# Designing a minibinder against a Nocardia Xre family protein

Target, a putative Xre family DNA-binding protein from Nocardia asteroides: MAEHSSMDDLRRERRSRPDFDAAEYEAGRAEAILAIELAQAIRELRLELGLTQTQLAERAGLRQPEISRLESGGGTPTIGMLERLAHALEVRFVARFEKFDAA

Starting binder, 93 residues: SKILYDKERLANLMAGLALNVAKEAGASASDITPTKPPPSPEEIREELEGKPGIYGEMTAKNKNGETITIRFAIAIDENGRLREIVIIITIES

Predicted complex (target, then binder):
Amino acid sequence: MAEHSSMDDLRRERRSRPDFDAAEYEAGRAEAILAIELAQAIRELRLELGLTQTQLAERAGLRQPEISRLESGGGTPTIGMLERLAHALEVRFVARFEKFDAA
Amino acid sequence: SKILYDKERLANLMAGLALNVAKEAGASASDITPTKPPPSPEEIREELEGKPGIYGEMTAKNKNGETITIRFAIAIDENGRLREIVIIITIES
Repeated sequence: MAEHSSMDDLRRERRSRPDFDAAEYEAGRAEAILAIELAQAIRELRLELGLTQTQLAERAGLRQPEISRLESGGGTPTIGMLERLAHALEVRFVARFEKFDAA
Repeated sequence: SKILYDKERLANLMAGLALNVAKEAGASASDITPTKPPPSPEEIREELEGKPGIYGEMTAKNKNGETITIRFAIAIDENGRLREIVIIITIES
């Protein structure tokens, strides 16, 4: 059934406007929400272990302001930071990099 | 007082980890596409030792046009505490 409604027309017009990038806007929102989820996991694991942010930082080889920023959703940790945080939070972290040689 | 991870929160955590890994490998968040249903526990059972969890696979393209495949497994214990994260990154030129 190929019916159009005014809502479909309005959505098409918004996506075609030159100064609006709906896909990039939605990707930015999704990234922010997911940064909050990671931040909350770090904080919850830290508190479960009874650690202060300074104690977690010492365990992870980071500085306390870095922990504070991450727990506030203010950063994108590298894989190396994630590995050190996971070990400090008593989570087993395994990261493997495999190179695939295309024939 | 432990916080249990439900299926939705585990999926969000996995997606957030995937975004961080893809960005470190040179992709943007808009370039990440789920490629298939999560792999079965059998395919990565050794890494999780049979623990319950969530699995996923995503692809992205980096700025050099190389395909990055990221496979994830996140395991929780019987109390819902996060115990293990396994990430396998493959770069195809």

The target offers an exposed strand (R92–E98) and helices bearing acidic (E31, E37, E44, E48) and hydrophobic (L34, I79, L82) side chains. The binder's third strand pairs with that strand, and its first helix lies against the helices.

All structures and binding effects here are computed, not measured. Each trial mutates the incumbent, the best design so far. Below, residues are the binder's unless labelled as the target's.

## Trial 1: R9E, R81D

Problem: First-helix R9 forms salt bridges with target E37 and E44, and loop residue R81 with target E48. Are these mutations harmful or helpful?

Solution: Very harmful, by prediction, so the starting design stays. No reliable pose emerges, probably because the new acids repel the target's.

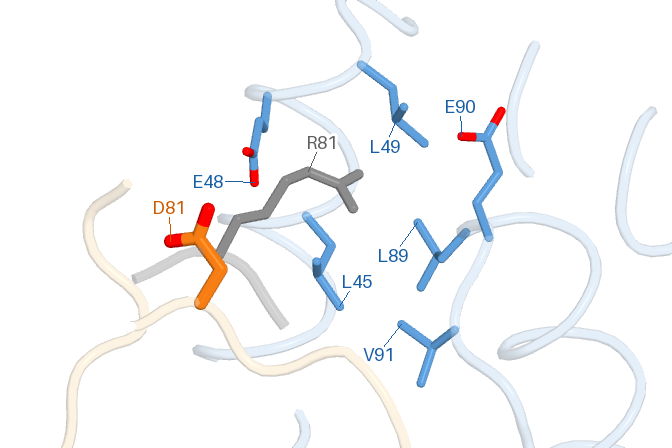
R81D near target L45, E48, L49 and L89–V91, with the old side chain gray, the new orange and target residues blue. Each close-up shows one of several predicted models, with close polar atoms joined by dashes; the description keeps to bonds found in a majority of the models.

## Trial 2: G16A

Problem: G16, in the first helix, grazes target L34. With alanine here, does the binder hold the target better or worse?

Solution: Better, in the model, and G16A is kept. A16 packs against target L34, its methyl likely filling a gap, although V86 loses its packing on target V94.

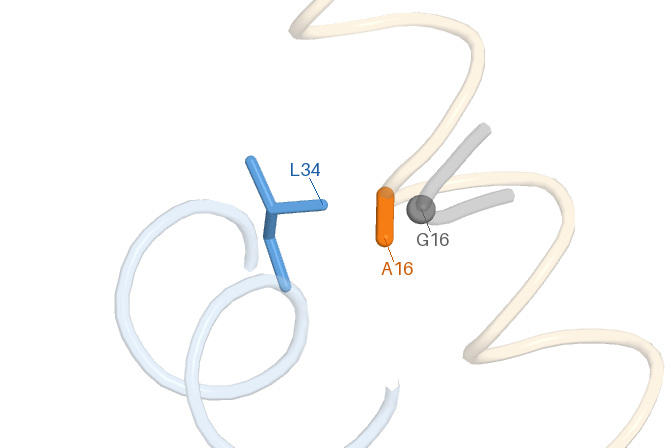
G16A beside target L34.

## Trial 3: R81V, R83M

Problem: R81 pairs with target E48, while third-strand R83 bonds backbone to backbone with target R92. What do these mutations do to binding?

Solution: They weaken predicted binding and are dropped. M83 keeps the backbone bond, but V81 has no lasting contact, suggesting the lost salt bridge matters.

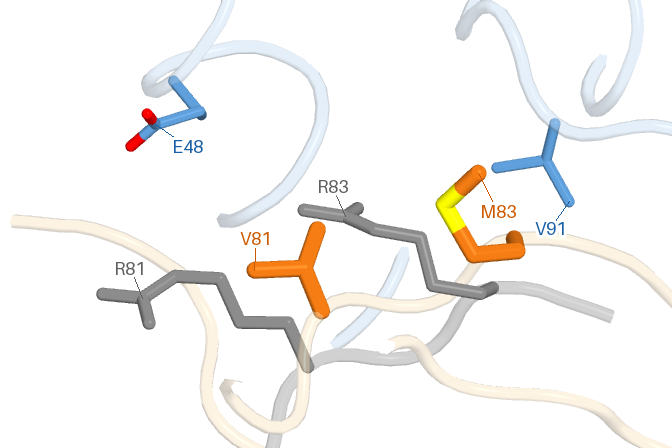
R81V and R83M with target E48 and V91.

## Trial 4: N20A, I87L

Problem: First-helix N20 brushes target L38, T76, P77 and L82; third-strand I87 rests on target F93 and A95. Should the variant keep, gain or lose binding?

Solution: It is expected to gain, and becomes the incumbent. A20 brushes target I79 instead of L38, and L87 retains isoleucine's contacts. Alanine may favor the helix, or leucine may fit better; neither is tested alone.

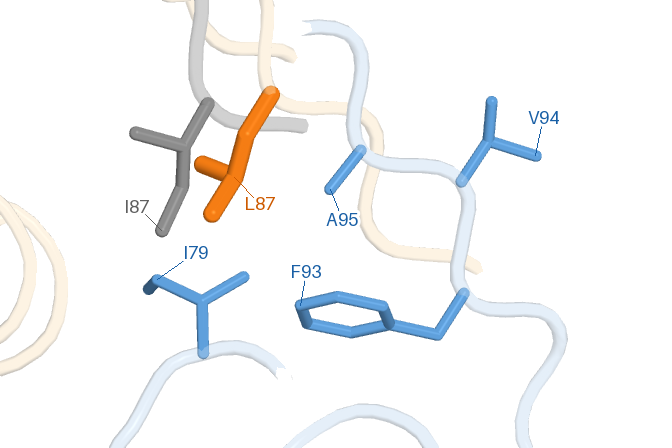
I87L among target I79, F93, V94 and A95.

## Trial 5: E66V, I85T

Problem: Second-strand E66 skims target K99; third-strand I85 lies against target V91 and F93. Do these mutations hurt or help?

Solution: They hurt predicted binding badly and are discarded. The model finds no convincing pose. Smaller, polar threonine may suit the hydrophobic patch poorly, though E66V could contribute.

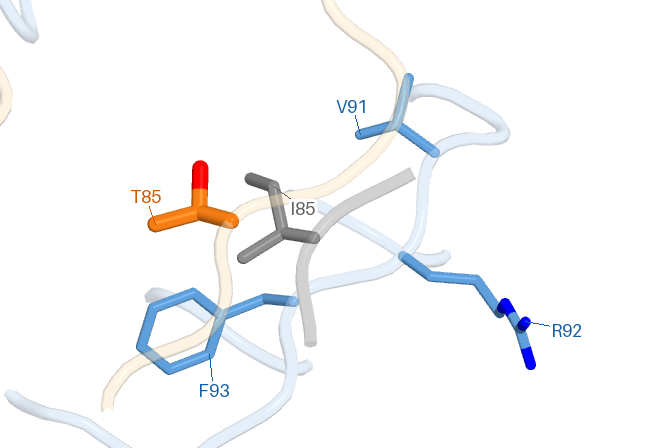
I85T with target V91, R92 and F93.

## Trial 6: N12D, L82I

Problem: First-helix N12 hydrogen-bonds to target E37; the binder's loop residue L82 meets target V91. Is the variant better or worse than the incumbent?

Solution: Worse, as computed, so neither mutation stays. Both positions keep their packing, but D12 sets a negative charge beside target E37, the likelier cause.

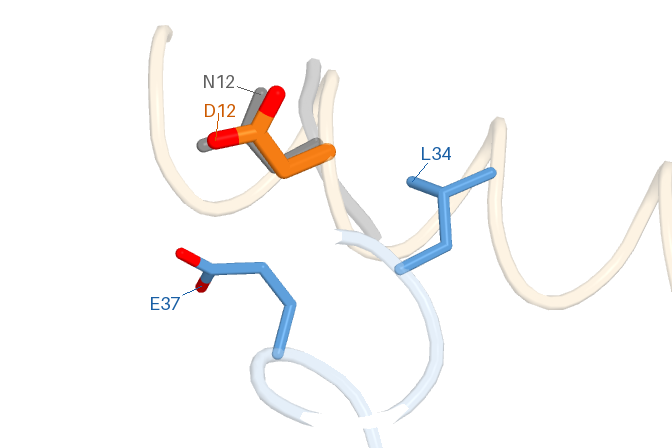
N12D near target L34 and E37.

## Trial 7: V86L, S93H

Problem: Third-strand V86 lightly touches target V94, and terminal S93 grazes target F100 and D101. What happens to binding?

Solution: Predicted binding holds steady, and the incumbent stands. L86 packs against target V94 while H93 loses contact; these changes may be minor or may cancel.

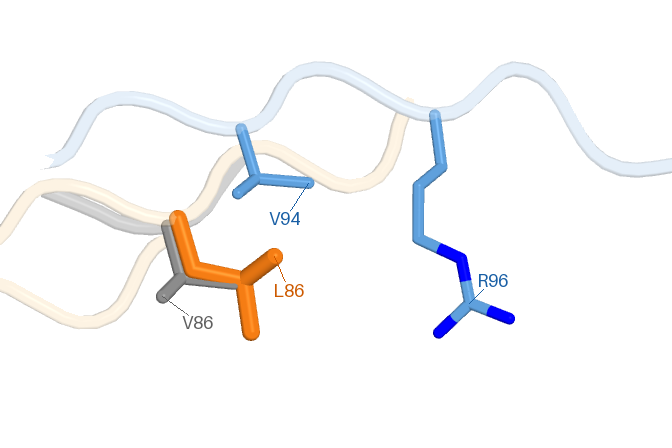
V86L beside target V94 and R96.

## Trial 8: P37D, P41H

Problem: Neither loop proline consistently touches the target. Would replacing them keep, gain or lose binding?

Solution: A gain is predicted, and both mutations carry forward. Neither new residue makes steady contact, but E43 gains a salt bridge to target R96. The loop may settle differently, though the contacts offer no direct explanation.

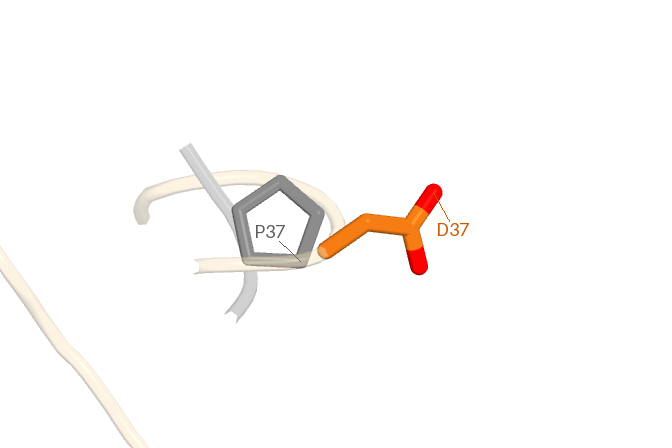
P37D, with no target residue close enough to draw.

## Trial 9: E24H

Problem: First-helix E24 lies against target T78 and I79, hydrogen-bonding to the latter's backbone. Is histidine harmful or helpful?

Solution: Neither, the model suggests, so E24 stays. H24 bonds instead to the backbone of target T76 and P77, perhaps a fair exchange, while I91 loses its bond to target F100.

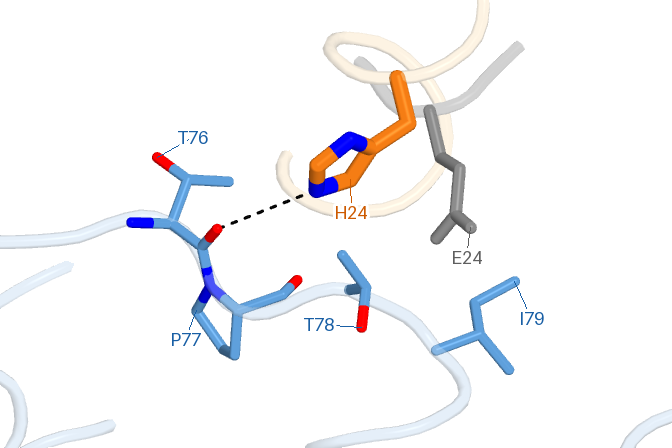
E24H with target T76–I79.

## Trial 10: V21L

Problem: First-helix V21 sits against target I79. Does the leucine variant bind the target better or worse than the incumbent?

Solution: Far worse, by prediction, so V21 remains. L21 still meets target I79, but E43 and E47 lose their salt bridges to target R96 and R92, and R81 leaves target L45. The extra bulk plausibly shifts the whole binder.

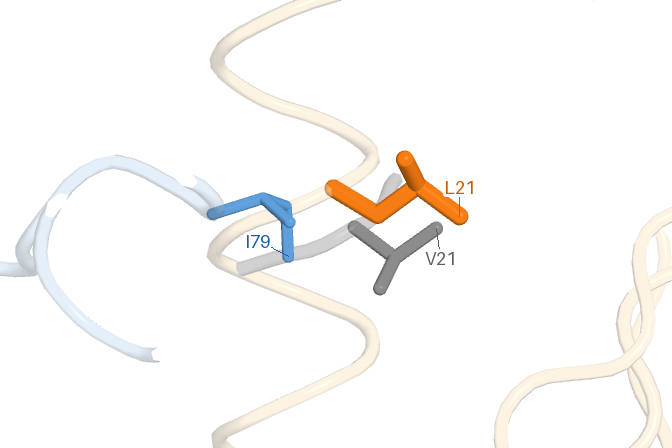
V21L beside target I79.

## Trial 11: L17D, L87Y

Problem: First-helix L17 packs against target L82, and L87 against target F93 and A95. How do these mutations affect binding?

Solution: They sharply weaken modelled binding and are rejected. No dependable pose results. Burying a charge, crowding in an aromatic ring, or both could be responsible.

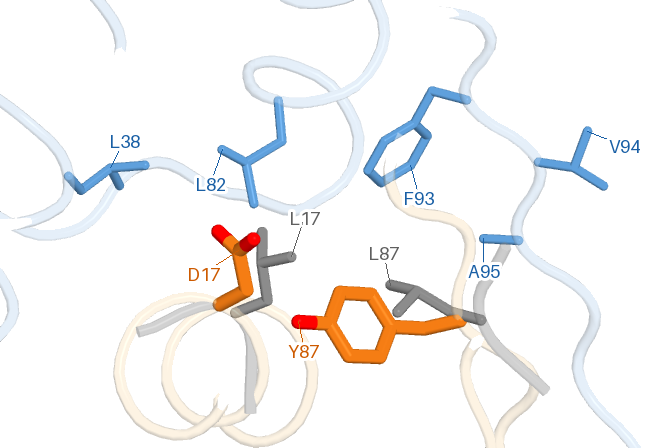
L87Y and L17D laid onto the earlier design's pose, near target L38, L82 and F93–A95.

## Trial 12: E66F, E84M

Problem: In the incumbent, E66 forms a salt bridge with target K99, and third-strand E84 with target R92. Is binding likely to hold, rise or fall?

Solution: It is expected to fall, so both glutamates stay. M84 still touches target R92, but the bridges vanish, and R81 loses contact with target L45, L89 and E90. Lost charge pairing is a plausible cause.

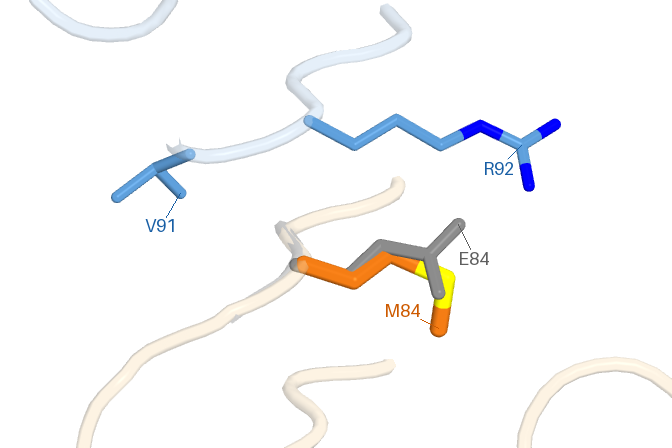
E84M near target V91 and R92, with the old binder laid onto the new pose.

## Trial 13: L17V, L87K

Problem: L17 rests on target L82, and L87 on target F93 and A95. Do valine and lysine harm or help?

Solution: They do great harm in the prediction, and the leucines remain. No trustworthy pose appears. Lysine's charge probably suits these nonpolar surroundings badly, and valine may leave a gap.

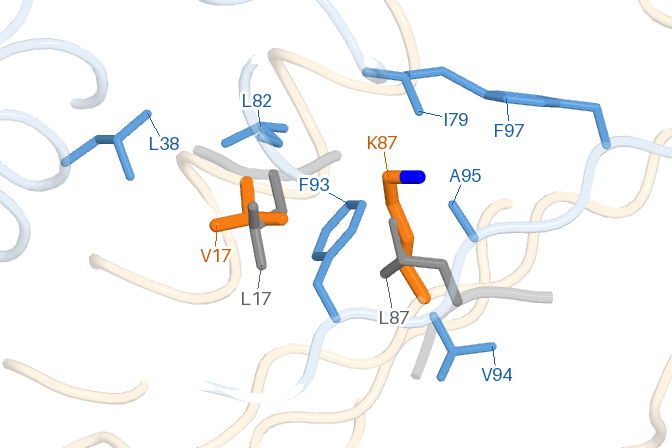
L87K and L17V among target L38, I79, L82, F93–A95 and F97.

## Trial 14: E47Q

Problem: Second-helix E47 forms a salt bridge with target R92. Does glutamine leave the design a better or worse binder than the incumbent?

Solution: Neither; computed binding is about equal, and E47 stays. Q47 hydrogen-bonds to the same arginine, apparently an adequate substitute.

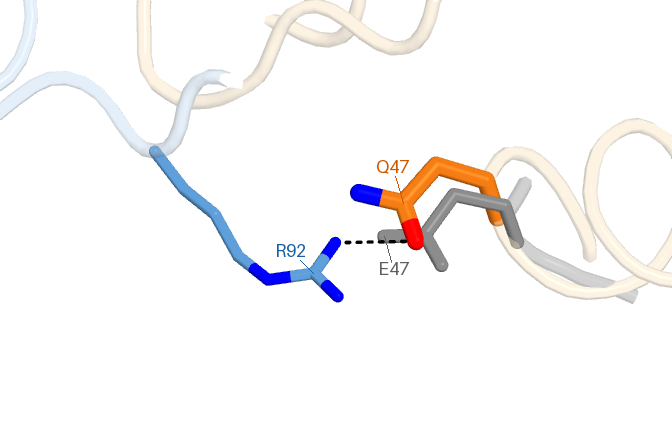
E47Q beside target R92.

## Trial 15: A15G, I89V

Problem: First-helix A15 meets target L34, and third-strand I89 meets target F97. What does trimming both do?

Solution: Nothing notable to predicted binding, so the incumbent holds. G15 only grazes target L34, but V89 keeps its packing and strand pairing, which may be enough.

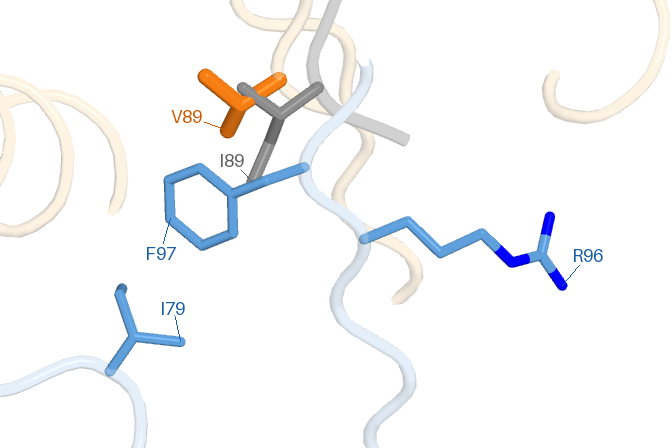
I89V with target I79, R96 and F97.

## Trial 16: I44L, E92Q

Problem: Second-helix I44 has no lasting target contact; third-strand E92 skims target F100. Will the variant keep, gain or lose binding?

Solution: It is predicted to gain, and both mutations are kept. Neither new residue steadily touches the target. V86 and I88 gain packing on target V94 and R96, while R81 loses packing on target E48 and I91 its bond to target F100. These mixed shifts do not clearly explain the gain.

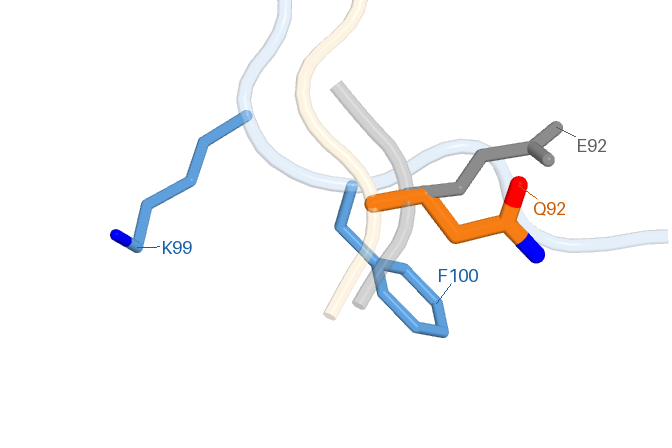
E92Q near target K99 and F100.

## The resulting design

The best design carries G16A, N20A, P37D, P41H, I44L, I87L and E92Q. Its interface is confidently modelled, and its predicted binding is far better than the start's.

Final sequence: SKILYDKERLANLMAALALAVAKEAGASASDITPTKDPPSHEELREELEGKPGIYGEMTAKNKNGETITIRFAIAIDENGRLREIVLIITIQS

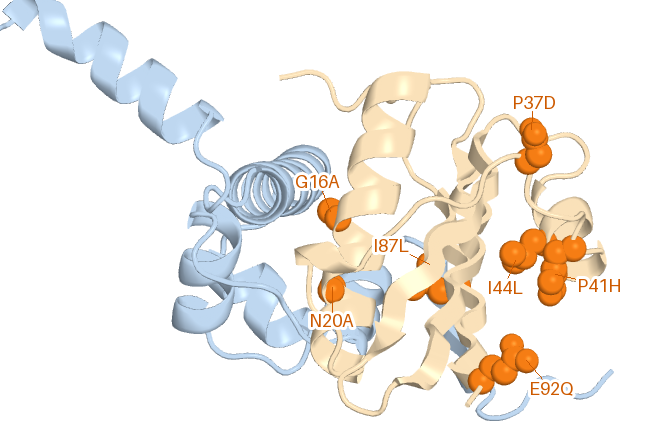
The final complex, target pale blue and binder pale orange, with side chains that differ from the start as orange spheres.

## What this target wants

The predictions favor a strand at positions 83–89 that pairs with target R92–E98 and offers aliphatic side chains at 85, 87 and 89. On the first helix they favor alanine at 16, leucine at 17 and valine at 21, facing target L34, L82 and I79 respectively. Around this core they favor complementary charges: R9 and R81 toward the target's glutamates, E43 and E84 toward its arginines. Positions 24 and 47 tolerate the polar replacements tried.

The predictions argue against extra bulk at 21 and, less certainly because those mutations came in pairs, against acids at 9, 12 or 81, polar or charged groups at 17, 85 or 87, and hydrophobic replacements for the salt bridges at 66, 81 and 84.